Biochemist: The target is a haloacid dehalogenase from Gammaproteobacteria, possibly just one domain of it, and the design is a 66-residue minibinder.

Target: MSKSCLLFDNDGTLVDSEYLCNLGIAHAFLELDVTLDADDLVKHYRGMKLSEIMASISRQYSVELPDDFISSYRKRVASLFDKHLTPIEGVVYALDHLHHRKAVVSNGPRQKIEHALNVCQLRGYFNDNIFSAYDIGYYKPNPQIYLDVAAMMKVSPNQCVVIEDSKVGAEAGSRAGITTLFYNRYNETLSLPHVTSFNDMKQLPKMIANVS

Starting design: MTKEEIEKEIRLLISRGPDLSNLPPPAKKLYKRFKKRNGGFSPSDDFSDTEIWILYDYLTDFIPDL

Predicted structure:
Amino acid sequence: MSKSCLLFDNDGTLVDSEYLCNLGIAHAFLELDVTLDADDLVKHYRGMKLSEIMASISRQYSVELPDDFISSYRKRVASLFDKHLTPIEGVVYALDHLHHRKAVVSNGPRQKIEHALNVCQLRGYFNDNIFSAYDIGYYKPNPQIYLDVAAMMKVSPNQCVVIEDSKVGAEAGSRAGITTLFYNRYNETLSLPHVTSFNDMKQLPKMIANVS
Amino acid sequence: MTKEEIEKEIRLLISRGPDLSNLPPPAKKLYKRFKKRNGGFSPSDDFSDTEIWILYDYLTDFIPDL
Repeated sequence: MSKSCLLFDNDGTLVDSEYLCNLGIAHAFLELDVTLDADDLVKHYRGMKLSEIMASISRQYSVELPDDFISSYRKRVASLFDKHLTPIEGVVYALDHLHHRKAVVSNGPRQKIEHALNVCQLRGYFNDNIFSAYDIGYYKPNPQIYLDVAAMMKVSPNQCVVIEDSKVGAEAGSRAGITTLFYNRYNETLSLPHVTSFNDMKQLPKMIANVS
Repeated sequence: MTKEEIEKEIRLLISRGPDLSNLPPPAKKLYKRFKKRNGGFSPSDDFSDTEIWILYDYLTDFIPDL
């Protein structure tokens, strides 16, 4: 079937944000005299909500979090993004070789998505086609987020390809019945209808051609 | 960036002679460790990747962009 619209996740698919977010956690807890390792945080807390991560670390190290801890963390992460955020390896090559209509679809708030895309100079590939779960009202893994975006892009779901790096996002694409390409950086096992894995972003144009 | 590249950037920032008296306590601890030159050791060998990144991030808050 002809594919005309590509629906990209943001964090971990377009922008290499995971380490910096966890570095921000390590940074924030160091101010409470708790020493954490960002790579260990990635391993232990990948896929968890921020509030759950904070609570887990607070319990483990018996520290109280100040009232401004979350807001201070978010300011630190925004600053880390401004200074150090880069595109996912190979994604610029992939986007340069793809001429389909493209959108970003993320569980994050619109301002955070736009900030990350601007810092990485990726906004031009997507223009105004930036869709946040906060605005739509459905969050991954609920498939409605992808179905609503397809409707907003004025295409049918069978004309779309979802590009995701998370199990939660791949579930959303699978349940929507949309062809989903899972960027599998961490060699995870995932068996879902409509989902095909790949591990080299430079192969994305070939992967899309093969499903088109 | 590698630890070595971050260390180089830190040395560049410090070379400007900035006033770092107002660094927060955790940054001061990291900075004092960084300034220590041990016989045969580089600062990056004494720091985890996380620690040297945090020091660098603190310093870029207190020293204007180059």

How does the binder sit?

Structural biologist: Mostly on its third helix. Binder W53 rests against target Y19, L23 and H84, and I54 against target A26, H27 and L30. Binder D57 and D61 form salt bridges with target R76 and K83. All structures and binding effects here come from computation rather than measurement.

Biochemist: The first step is D61Y. What happens?

Structural biologist: It is predicted to weaken binding. Tyrosine cannot replace the aspartate's salt bridges to target R76 and K83, which probably explains the loss, though the variant cannot be placed reliably. The starting design remains the parent sequence.

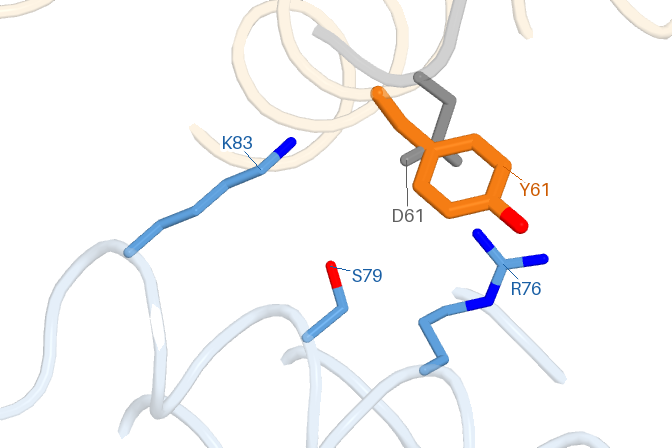
D61Y near target R76, S79 and K83, with the old side chain gray, the new one orange and target residues blue. Here and below, any dashes link polar atoms that lie close in one sampled model; the text follows the consensus of the predictions, so the two can differ.

Biochemist: What about K29M+L30Q+D61E?

Structural biologist: Predicted affinity falls, so these are dropped. Binder K29 and L30, in the second helix, only graze target D33 and L30, while glutamate preserves the charge at 61. With the variant's position uncertain, the contacts offer no clear explanation.

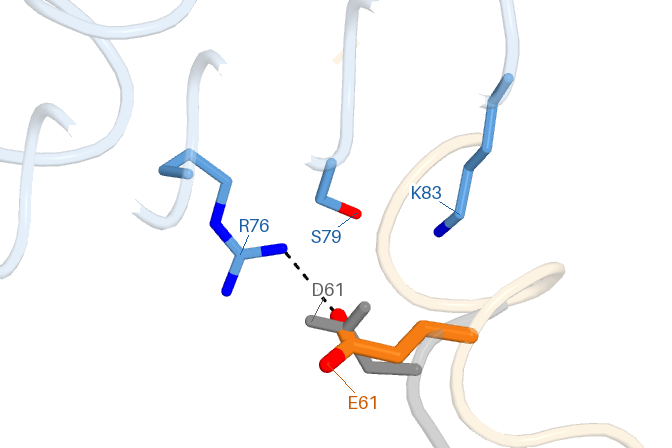
D61E beside target R76, S79 and K83.

Biochemist: And I54E?

Structural biologist: That is predicted to be deleterious, and isoleucine stays. No dependable binding mode emerges, but a carboxylate plausibly suits the largely nonpolar patch of target A26, H27 and L30 poorly.

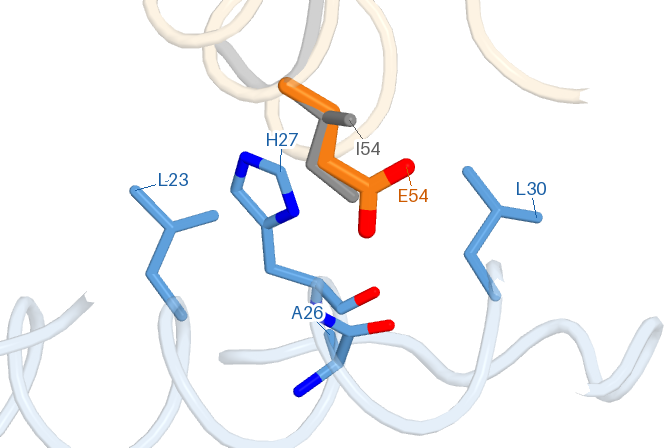
I54E overlaid on the parent's pose, with target L23, A26, H27 and L30.

Biochemist: How does T50V+W53Y+Y58I fare?

Structural biologist: It is predicted to weaken binding and is discarded. Valine lacks the hydroxyl of T50, which hydrogen-bonds to target D37 and the A38 backbone. Tyrosine offers less surface than W53, and isoleucine cannot make Y58's hydrogen bond to target E31. Any of these could matter, and the new arrangement is unresolved.

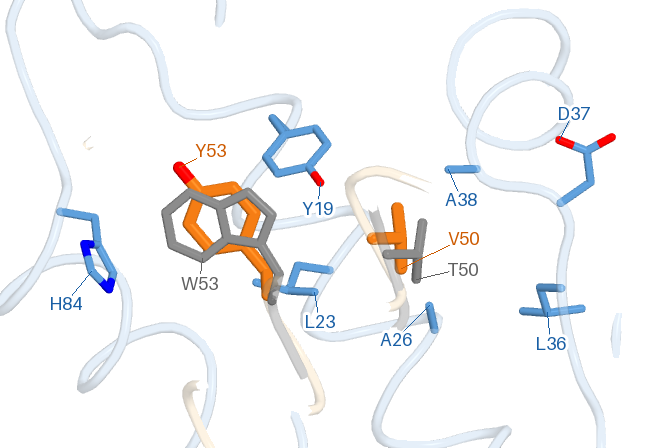
T50V and W53Y with target Y19, L23, D37, A38 and H84.

Biochemist: What does D49R do?

Structural biologist: Predicted affinity rises. The aspartate, on the third helix, sits near target D39, like charge against like. Arginine forms a salt bridge there and also lies against target Y19. Turning repulsion into attraction is the likely gain, and R49 joins the parent sequence.

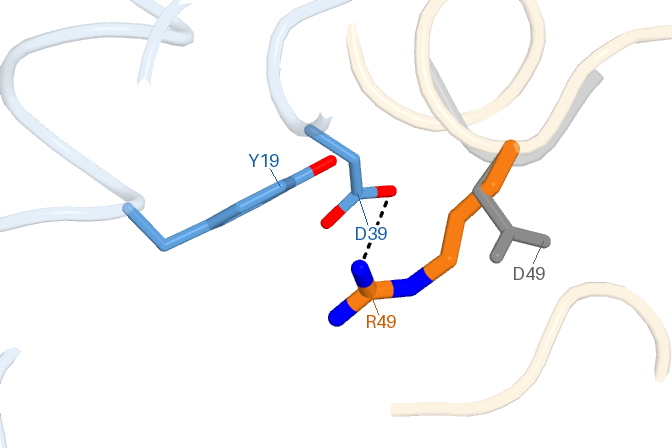
D49R with target Y19 and D39.

Biochemist: And D61E by itself?

Structural biologist: It is predicted to be neutral, so D61 stays. Glutamate keeps the salt bridge to target R76 but loses the one to K83, and binder T60 stops resting against K83. One bridge seems enough here. This also hints that the second-helix changes caused the earlier loss, although the parent differed.

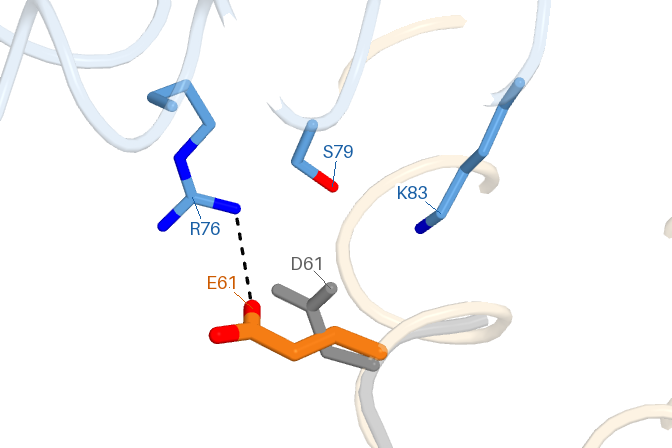
D61E with target R76, S79 and K83.

Biochemist: Next is T50V+W53M+I54S.

Structural biologist: Predicted affinity falls sharply, and we keep the parent sequence. The trio removes the hydroxyl at 50, the broad ring over target Y19 and L23, and the nonpolar bulk against A26 and L30. Eroding so much of the central contact could explain it, but the variant has no trustworthy placement and no single change can be blamed.

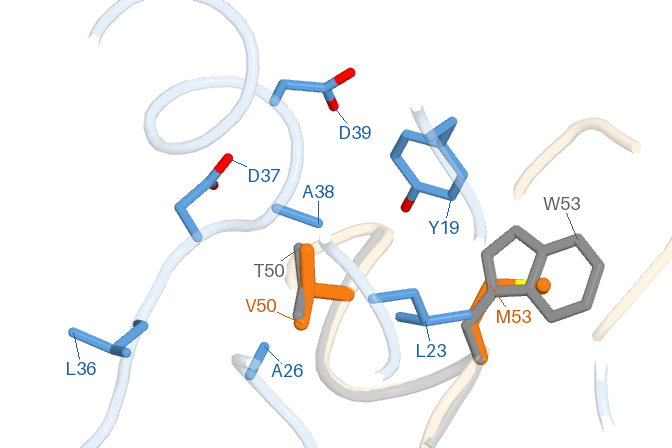
T50V and W53M overlaid on the parent's pose, with target Y19, L23, D37 and A38.

Biochemist: What about R49W?

Structural biologist: That is predicted to be strongly deleterious, so arginine remains. Tryptophan could in principle lean on target Y19, but it cannot form a salt bridge with D39. Its actual position is unclear, yet the results at 49 together suggest that positive charge matters more than bulk.

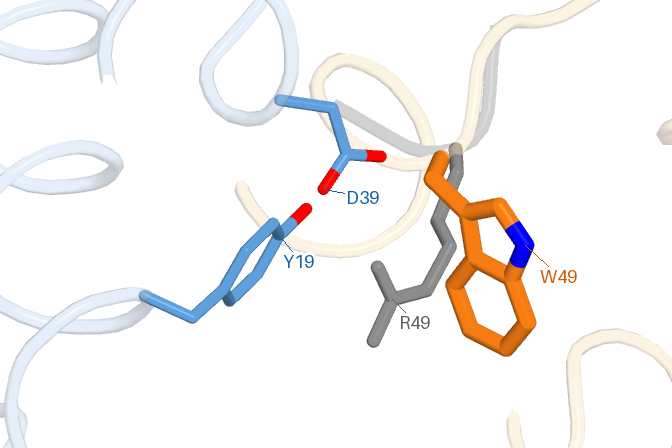
R49W beside target Y19 and D39.

Biochemist: And T50V+Y56R+D61E?

Structural biologist: They are predicted to weaken binding greatly and are set aside. Besides losing the threonine hydroxyl, the binder trades the ring touching target H84 for a flexible cation. D61E alone is tolerated, so suspicion falls on the other two, though no reliable complex shows what goes on.

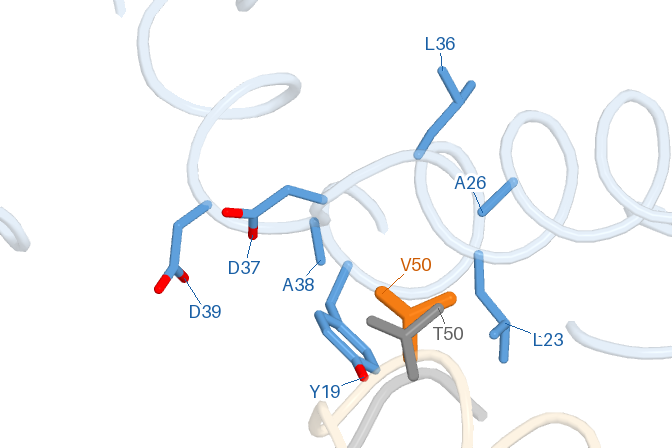
T50V among target residues including L36, D37, A38 and D39.

Biochemist: What comes of P26A?

Structural biologist: Predicted affinity is essentially unchanged, and proline stays. From the second helix, it touches target L30 and E31, whereas alanine reaches only L30. That contact with E31 appears to contribute little.

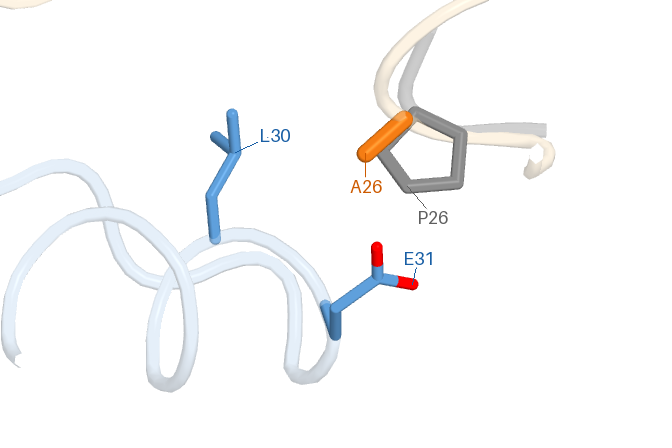
P26A with target L30 and E31.

Biochemist: How about I54M+D57N+Y58H?

Structural biologist: The combination is predicted to be deleterious and is not kept. Methionine covers the same target residues as isoleucine. Asparagine still touches target L80 and gains a hydrogen bond to H84, but loses the salt bridges to R76 and K83 and the contact with H27. Histidine stays against target H27 without bonding to E31, and binder P26 loses E31 too. The lost polar contacts may add up, but this step cannot separate them.

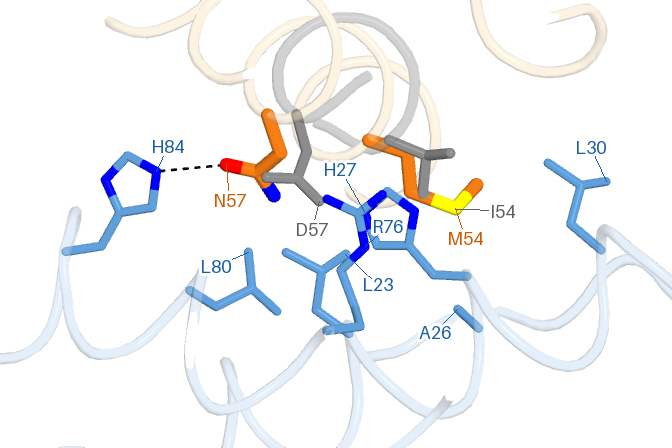
D57N and I54M with target A26, H27, L30, R76, L80 and H84.

Biochemist: What does T60Q give?

Structural biologist: It is predicted to strengthen binding and enters the parent sequence. Threonine touches and hydrogen-bonds to target K83. Glutamine still lies along K83, but its amide bonds to H84 instead. The longer reach presumably lets it engage both residues.

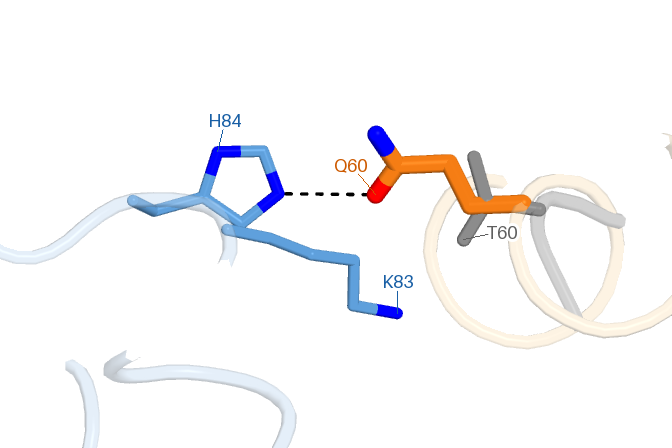
T60Q with target K83 and H84.

Biochemist: And Y56K?

Structural biologist: Predicted affinity falls steeply, so tyrosine stays. Lysine replaces the ring's contact with target H84 by a hydrogen bond. Meanwhile binder Q60 loses its own bond to H84, and D57 no longer touches target L80. The ring seems to support its neighbours' contacts, and a new hydrogen bond does not compensate.

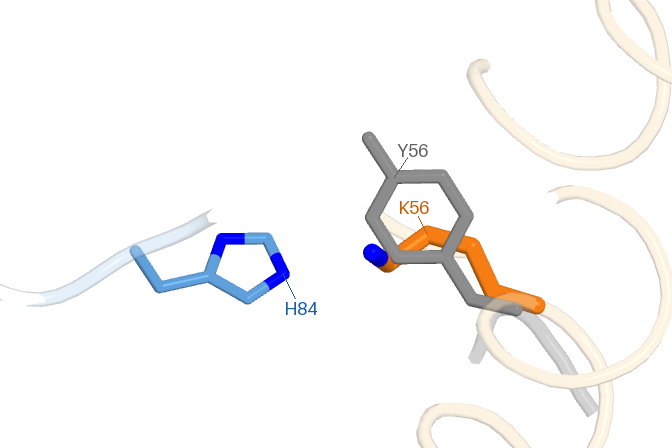
Y56K with target H84.

Biochemist: What about T50K?

Structural biologist: It is predicted to be highly deleterious, and threonine is retained. Lysine might seem a good partner for target D37, but threonine fits closely there while also bonding to the A38 backbone. A long side chain probably cannot reproduce that fit, though the variant's placement is too uncertain to tell.

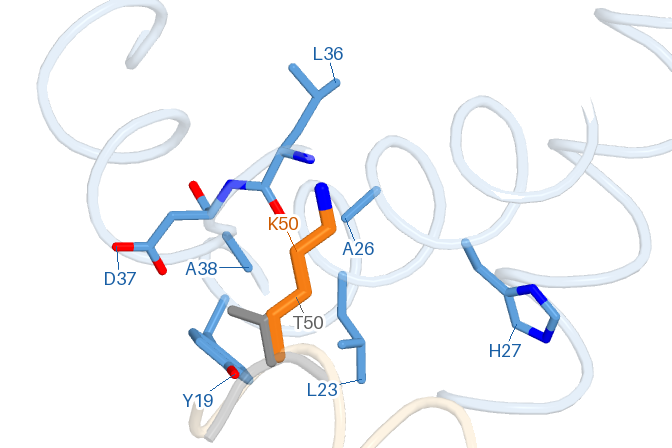
T50K overlaid on the parent's pose, with target residues including L36, D37 and A38.

Biochemist: And F41G+D57T+D61E?

Structural biologist: Together they are predicted to be beneficial, and all three are kept. Binder position 41 lies in a loop, with no stable target contact before or after. T57 still rests against target H27, R76 and L80, but gives up the aspartate's salt bridges and its hydrogen bond to H27. E61 bridges only to R76. These contacts do not explain the gain, and no change can take sole credit.

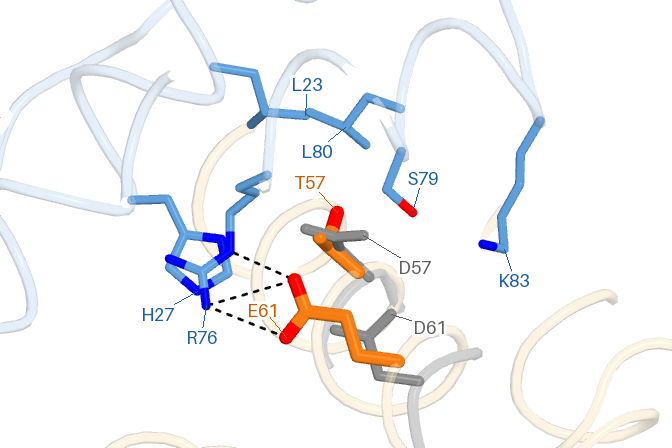
D57T and D61E with target H27, R76, L80 and K83.

Biochemist: Which design is best overall?

Structural biologist: That one, carrying F41G+D49R+D57T+T60Q+D61E. It is predicted to bind far more strongly than the start, with a confidently modelled interface.

Final design: MTKEEIEKEIRLLISRGPDLSNLPPPAKKLYKRFKKRNGGGSPSDDFSRTEIWILYTYLQEFIPDL

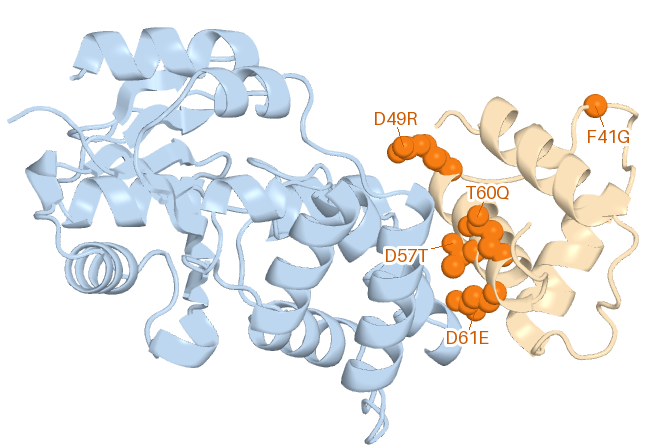
The final complex, with the target pale blue, the binder pale orange and side chains that differ from the start as orange spheres.

Biochemist: So what does this target want from a binder?

Structural biologist: The predictions favor one helix with a nonpolar centre and well-matched polar ends. In the centre, binder W53 covers target Y19, L23 and H84, I54 meets A26, H27 and L30, and Y56 sets a ring against H84. Binder Y58 hydrogen-bonds to target H27 and E31, though the roles of W53 and Y58 are never tested alone.

At one end, they favor arginine at 49 facing target D39 and a small hydroxyl-bearing residue at 50 for D37 and A38. At the other, they favor glutamine at 60 reaching target H84 and an acid at 61 for R76. Position 57 need not be charged, at least alongside the other final changes. They disfavor an acid at 49 or 54, lysine at 50 or 56, and an aromatic ring replacing the salt bridges at 49 or 61.